The site on 5-hydroxyisourate hydrolase from Mergibacter septicus poses a mixed chemical problem. Its strands and loops set leucines and aromatic rings among histidines, hydroxyl groups and an arginine, so a binder must cover greasy surface without stranding polar groups. The binder here is a nanobody. All its complexes are computed models, and all outcomes are predictions rather than measurements.

Target sequence: MPHLSTHILDLNLGKPAVNVKVELYQQQHDQGWLQLDQQLTNGEGRINRFNLSVPASLKSTLTHCYKLRFYSGEYYSPQFSFYPYIDILFQLDPTQSDYHIPLTLSPFGYSTYRGC

Starting nanobody: QVQLQESGGGLVQAGGSLRLSCAASGTILSTGDVGWYRQAPGKEREFVATILVSGITDYADSVKGRFTISRDNAKNTVYLQMNSLKPEDTAVYYCAVAFMDGELKMYWGQGTQVTVSS

Folding the sequences together gives this model.
Amino acid sequence: MPHLSTHILDLNLGKPAVNVKVELYQQQHDQGWLQLDQQLTNGEGRINRFNLSVPASLKSTLTHCYKLRFYSGEYYSPQFSFYPYIDILFQLDPTQSDYHIPLTLSPFGYSTYRGC
Amino acid sequence: QVQLQESGGGLVQAGGSLRLSCAASGTILSTGDVGWYRQAPGKEREFVATILVSGITDYADSVKGRFTISRDNAKNTVYLQMNSLKPEDTAVYYCAVAFMDGELKMYWGQGTQVTVSS
């Protein structure tokens, strides 16, 4: 089972972004999305391991395409921020074991890339 | 260890200007997201401005239109141009960079004092 994690830094505070809601989805062949997990970032701004488990009956309906949805708008509320949420789509290579998707966050911008 | 050094602070009269510089060895300021923050005595550190690797900038409402952040990649230096300074801008100003080196981390400078007299 691949290990998927994230780490968020809040550039407005210059600190980890704590209690950010993040949802994990896997794409279905019909272009729909199945929600696999939902967590809050911890005191270090991290989600160390998402749950990628799916029911066996659904596995044949899914692709290797995933997305993380970061609820940055809720995190900054009541301060205005441009993005109500941020979706980052990515593909998992089934031959790889570890994936890290970090995020720098501000009310009007963000940066992300594959970690390492 | 990464070392950031701020410079350009000092005493200035209200309405005046200063330019702060943040320098580092290597390419960390050209490959990371850089911010300026400030802390007045007895207050919490607050956001001033950021410049992302993409070049996108953002500013605190209290400094919009007066302060400009910029980056000189050839010199590995980030600047904060501060115009129309007010006494409430008096603080220690810190440069920091968010940089990915295995993990995403913030690296901080030691700060430079800005004092705006009325």

Numbering is sequential along each chain, not by an antibody scheme. Replacements are always in the binder, whose binding loops are CDR1, CDR2 and CDR3.

## Trial 1

In CDR1, D33 touches target L11 and hydrogen-bonds to target T104 and S111. In CDR3, E103 forms a salt bridge with target R46. Do D33->L and E103->Y make predicted binding firmer?

Result: No, far weaker, with no reliable docking. Lost polar pairings are a likely cause, though neither replacement is tested alone.

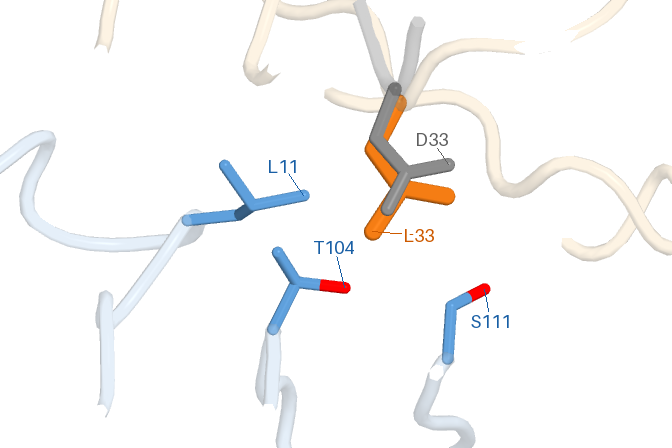
D33->L, with the old side chain gray, the new one orange, and target L11, T104 and S111 blue. In every panel, a dashed line is a polar contact in that particular model; the text goes by what most predictions agree on, which may be fewer bonds.

## Trial 2

CDR3's L104 rests against target L9, P102 and T104, and its backbone hydrogen-bonds to target H7. Does L104->P sacrifice predicted strength?

Result: Yes, and the binder's placement becomes uncertain. Proline may distort the backbone while covering less surface.

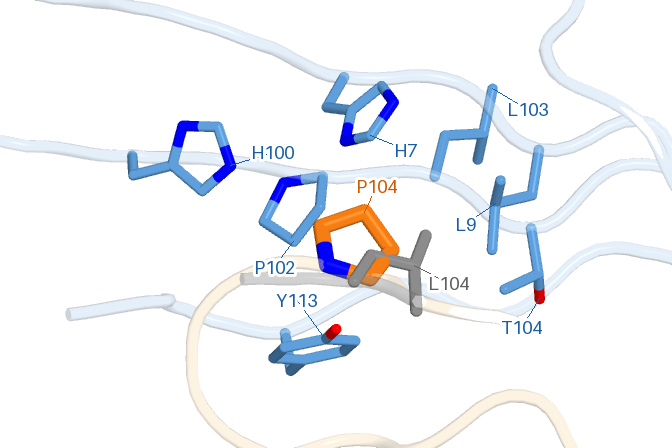
L104->P near target H7, L9, P102 and T104.

## Trial 3

CDR2's D58 touches target F108, and CDR3's M100 touches target P102, Y113 and G115. Are D58->R and M100->S, with L104->I beside target L9, a gain or a loss?

Result: A large predicted loss, with no dependable binding geometry. Reversed charge, lost packing or altered branching could each contribute.

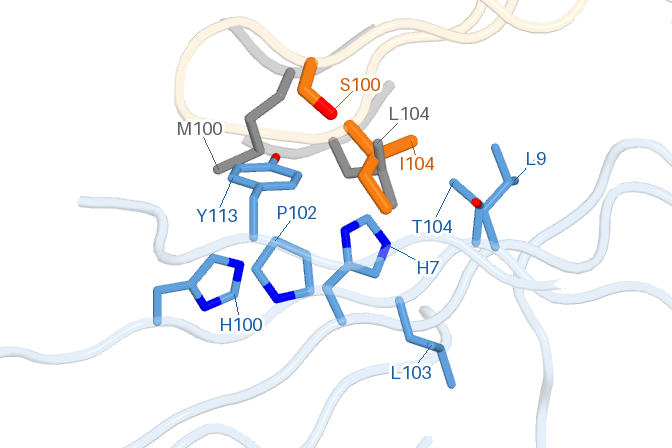
L104->I and M100->S near target L9, P102 and Y113.

## Trial 4

CDR2's L52 lies against target G109 and Y110. Is L52->M worth pursuing?

Result: Yes, it is predicted to bind better and becomes the best design so far. M52 keeps both contacts and adds target L11, probably because its flexible, unbranched chain reaches farther. Binder T50 also meets that leucine and D58 hydrogen-bonds to target N12, while binder Y37 and L104 lose some packing.

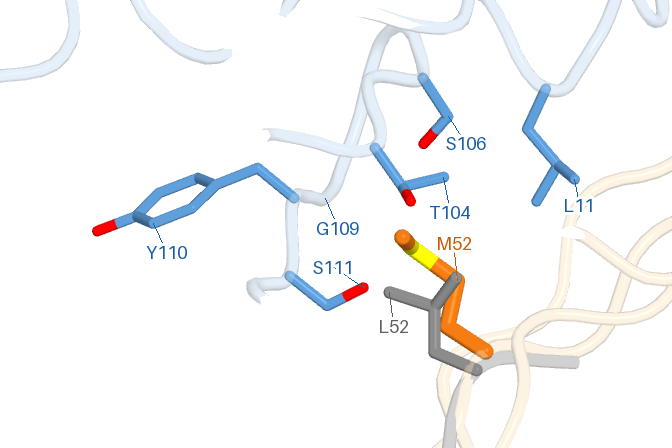
L52->M near target L11, G109 and Y110.

## Trial 5

CDR3's A98 grazes target L9, L11 and T104, while E103 pairs with target R46. What verdict would you give A98->V with E103->D?

Result: Neutral; predicted binding is about flat, and neither is kept. V98 packs against both leucines, and D103 retains the salt bridge while hydrogen-bonding to target H7 and H100. Losses elsewhere, including binder L104's bond to target H7, may offset these gains.

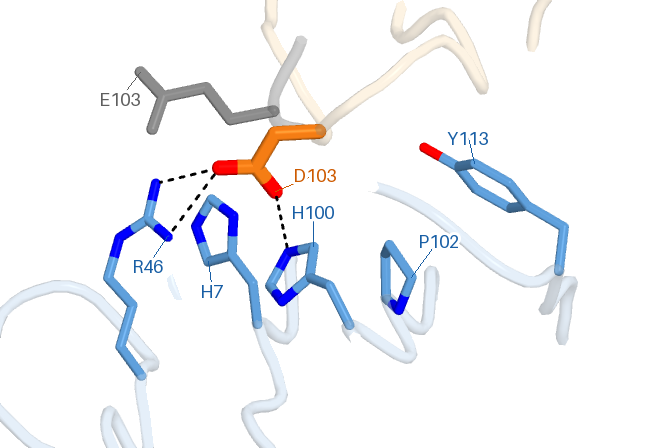
E103->D near target H7, R46 and H100.

## Trial 6

CDR2's I56 brushes target F108. In CDR3, F99 brushes target Y113 and D101 has no steady partner. Would I56->T, F99->P and D101->M give a firmer hold?

Result: Yes, the modelled hold is firmer, and all three carry forward. Each new residue only skims the target, but binder G102 gains a backbone hydrogen bond to target Y113, and M100 meets target S111. CDR3 may settle into a better shape, though no single replacement can be credited.

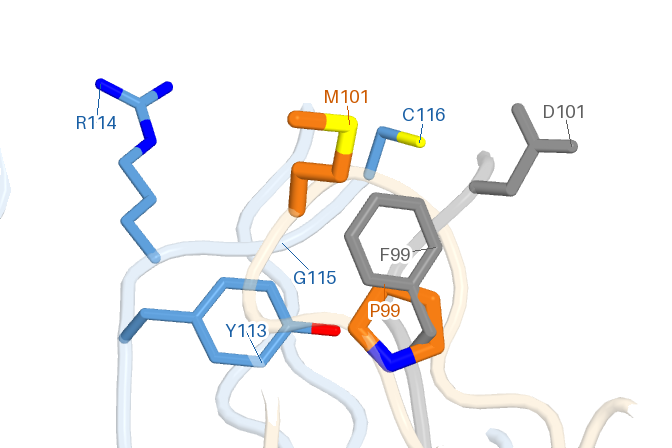
F99->P and D101->M near target Y113, G115 and C116.

## Trial 7

Binder M52 contacts target L11, G109 and Y110, while M101 grazes target Y113 and G102 bonds to it. Do M52->F, M101->W and G102->Y tighten binding over the best design so far?

Result: No, predicted binding weakens. F52 keeps the same partners, W101's backbone bonds to target Y113, and Y102 touches target H100, G115 and C116. These contacts do not explain the decline.

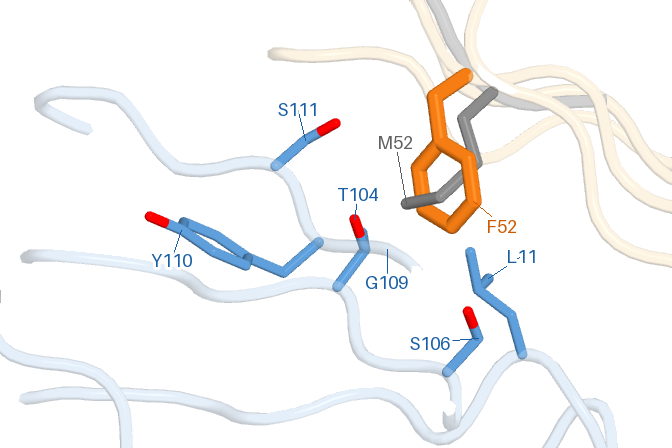
M52->F near target L11, G109 and Y110.

## Trial 8

Binder E103 still pairs with target R46. Does E103->D alone sacrifice strength?

Result: No, computed strength is roughly preserved, and the replacement is not adopted here. The shorter acid keeps the salt bridge and hydrogen-bonds to target H7 and H100. The new bonds may only repay the cost of shedding water.

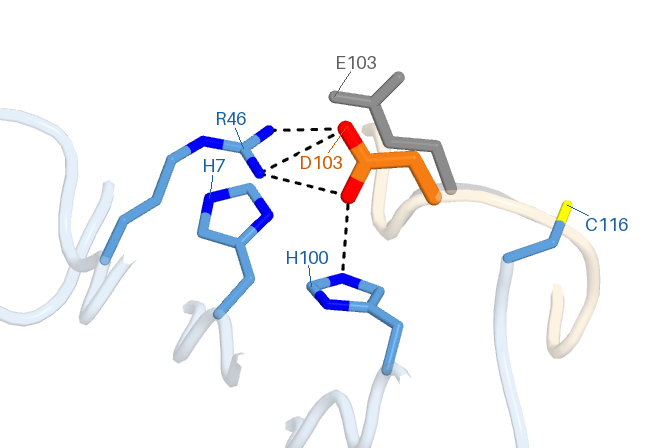
E103->D near target H7, R46, H100 and C116.

## Trial 9

Binder M52 covers target L11, G109 and Y110, and G102 bonds to target Y113. Are M52->T and G102->F a gain or a loss?

Result: A large predicted loss, leaving no trustworthy docked structure. Threonine may be too short for its patch, and phenylalanine may hinder a turn that glycine allows.

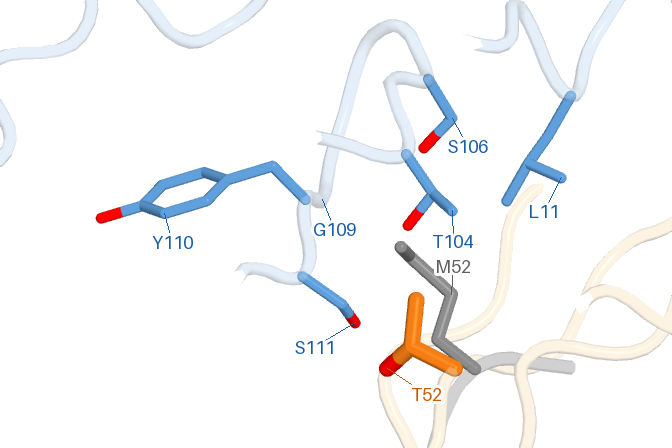
M52->T near target L11, G109 and Y110.

## Trial 10

CDR3's M106 sits against target L9 and G14. Is M106->H worth pursuing?

Result: No, it is expected to bind worse. H106 touches the same residues, but a rigid, polar ring probably suits this nonpolar patch less well.

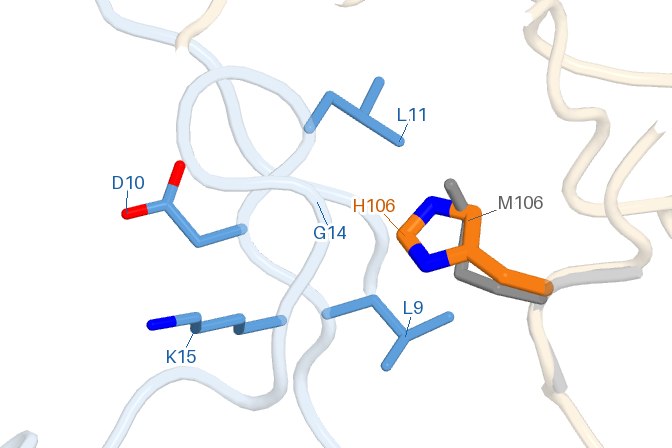
M106->H near target L9, L11 and G14.

## Trial 11

CDR1's T31 has no steady target contact, and binder E103 pairs with target R46. What is your verdict on T31->I with E103->D?

Result: Favourable; predicted binding rises, and both are kept. D103 again bonds to target H7 and H100 and retains the salt bridge. Since E103->D alone is neutral on the same design, T31->I appears to make the difference. I31 makes no lasting contact, so its effect may be indirect: binder D33 and M52 both gain packing against target T104.

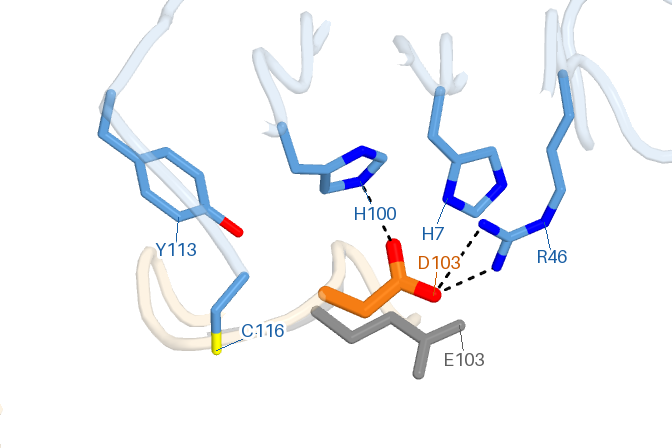
E103->D near target H7, R46, H100 and Y113.

## Trial 12

Binder M106 now contacts target L9, L11 and G14. Would M106->T hold the target more firmly?

Result: No, far less firmly in the prediction. T106 only grazes target L9, and several CDR2 contacts disappear. Together with the histidine result, this suggests a need for both reach and nonpolar character.

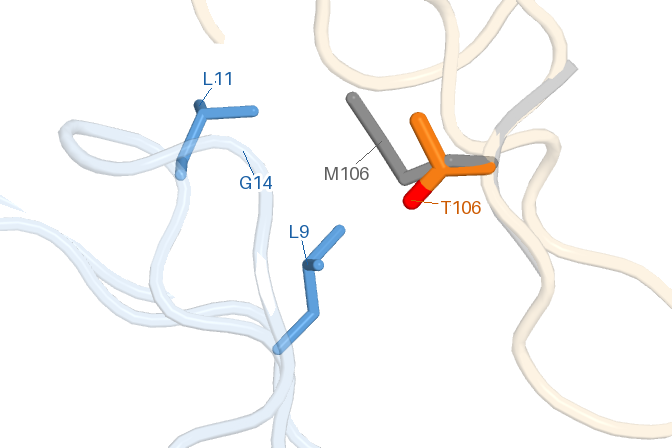
M106->T near target L9, L11 and G14.

## Trial 13

In CDR2, T50 touches target L11, and D58 contacts target N12 and F108. Binder L104 meets target H7, L9 and P102. Do T50->P, D58->E and L104->M strengthen the hold?

Result: No, the computed hold is far weaker. M104 adds contacts with target L103, T104 and Y113, but P50 and E58 touch only target F108. Disruption of CDR2 may outweigh the extra packing.

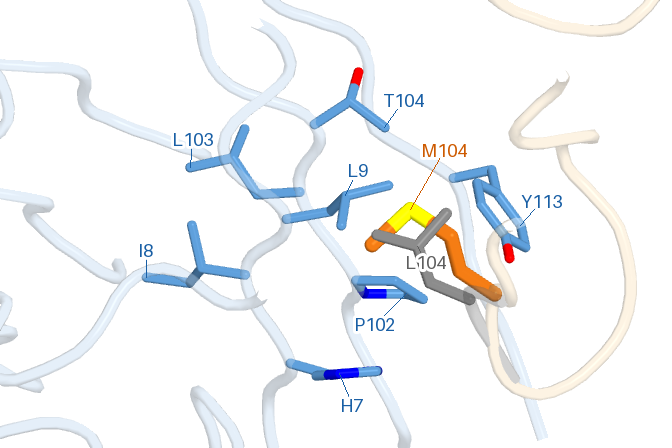
L104->M near target L9, P102, L103, T104 and Y113.

## Trial 14

Binder D33 bonds to target T104 and S111, and its neighbour V34 skims target L11. G102's backbone bonds to target Y113 and C116. Do D33->F, V34->N and G102->Q sacrifice strength?

Result: Yes, predicted strength falls sharply, and no convincing complex emerges. As in trial 1, a nonpolar residue replacing D33 may strand the target's hydroxyls, although the other replacements could also matter.

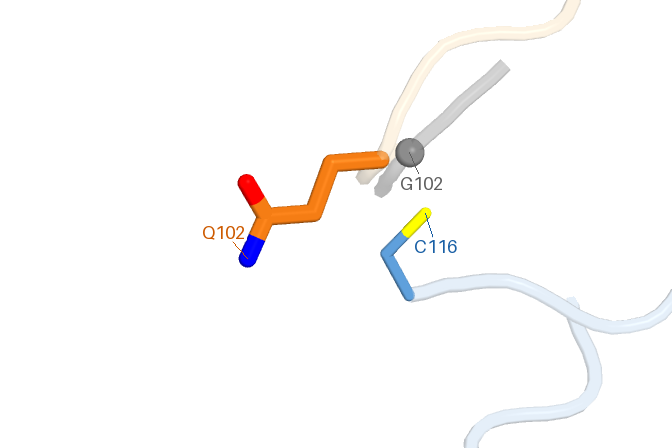
G102->Q near target C116.

## Trial 15

Binder P99 grazes target Y113, G102 bonds to target Y113 and C116, and D103 engages target H7, R46 and H100. Are P99->M, G102->I and D103->I a gain or a loss?

Result: A large predicted loss, with the binder's position unresolved. Isoleucine cannot reproduce the acid's polar bonds, and the loop may also change shape.

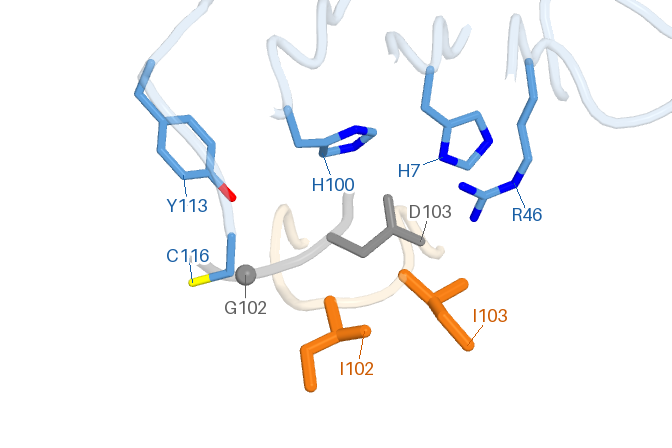
D103->I and G102->I near target H7, R46, H100 and C116.

## Trial 16

Binder G102 bonds to target Y113 and C116, while L104 rests on target L9 and P102. Is G102->Y with L104->A worth pursuing?

Result: No, it is predicted to bind worse. Y102 contacts target H100, G115 and C116 but lacks glycine's original hydrogen bonds. A104 keeps the backbone bond to target H7 and loses leucine's packing. Either loss could explain the decline.

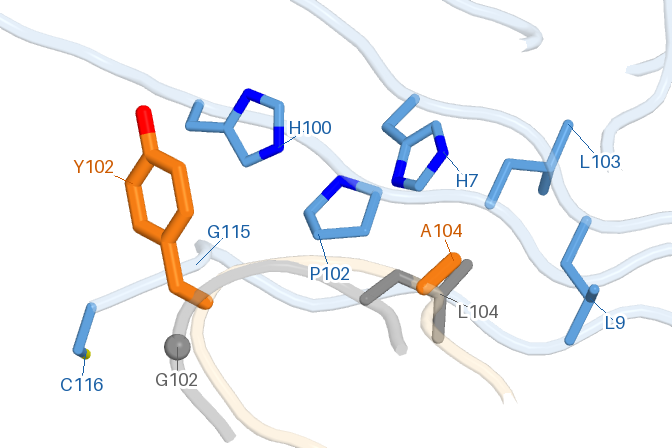
L104->A and G102->Y near target H7, L9, H100 and C116.

## What the target wants

The best design overall comes from trial 11 and is predicted to bind far better than the start. It carries T31->I, L52->M, I56->T, F99->P, D101->M and E103->D.

Final nanobody: QVQLQESGGGLVQAGGSLRLSCAASGTILSIGDVGWYRQAPGKEREFVATIMVSGTTDYADSVKGRFTISRDNAKNTVYLQMNSLKPEDTAVYYCAVAPMMGDLKMYWGQGTQVTVSS

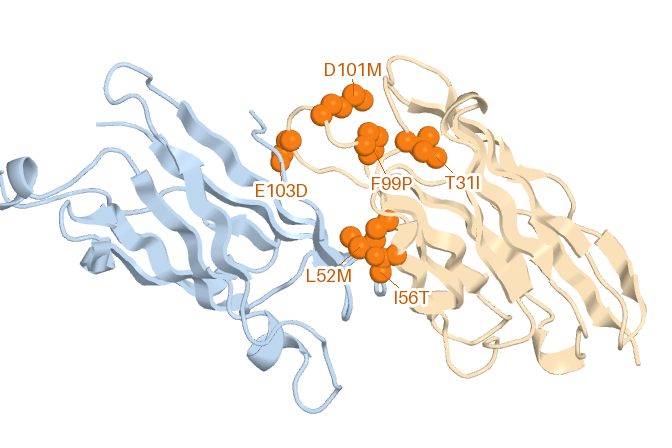
The final complex, with the target pale blue, the binder pale orange and side chains that differ from the start as orange spheres.

The predictions favor nonpolar side chains with enough reach around target L9 and L11: methionine at binder positions 52 and 106, and leucine at 104. They favor keeping polar partners too, with binder D33 facing target T104 and S111, D58 facing target N12, and either acid at position 103 facing target R46. The binder's framework aromatics Y37, F47 and W108 also contact the target but are untested.

At the binder's margins, the predictions favor I31 and the combination of T56, P99 and M101, despite their limited contact. They disfavor proline at 104 and short or polar residues at 106. Every variant that replaces D33, D58 or G102, or removes the acid at 103, also fares worse, though always alongside other replacements. Extra contacts alone do not ensure better predicted binding.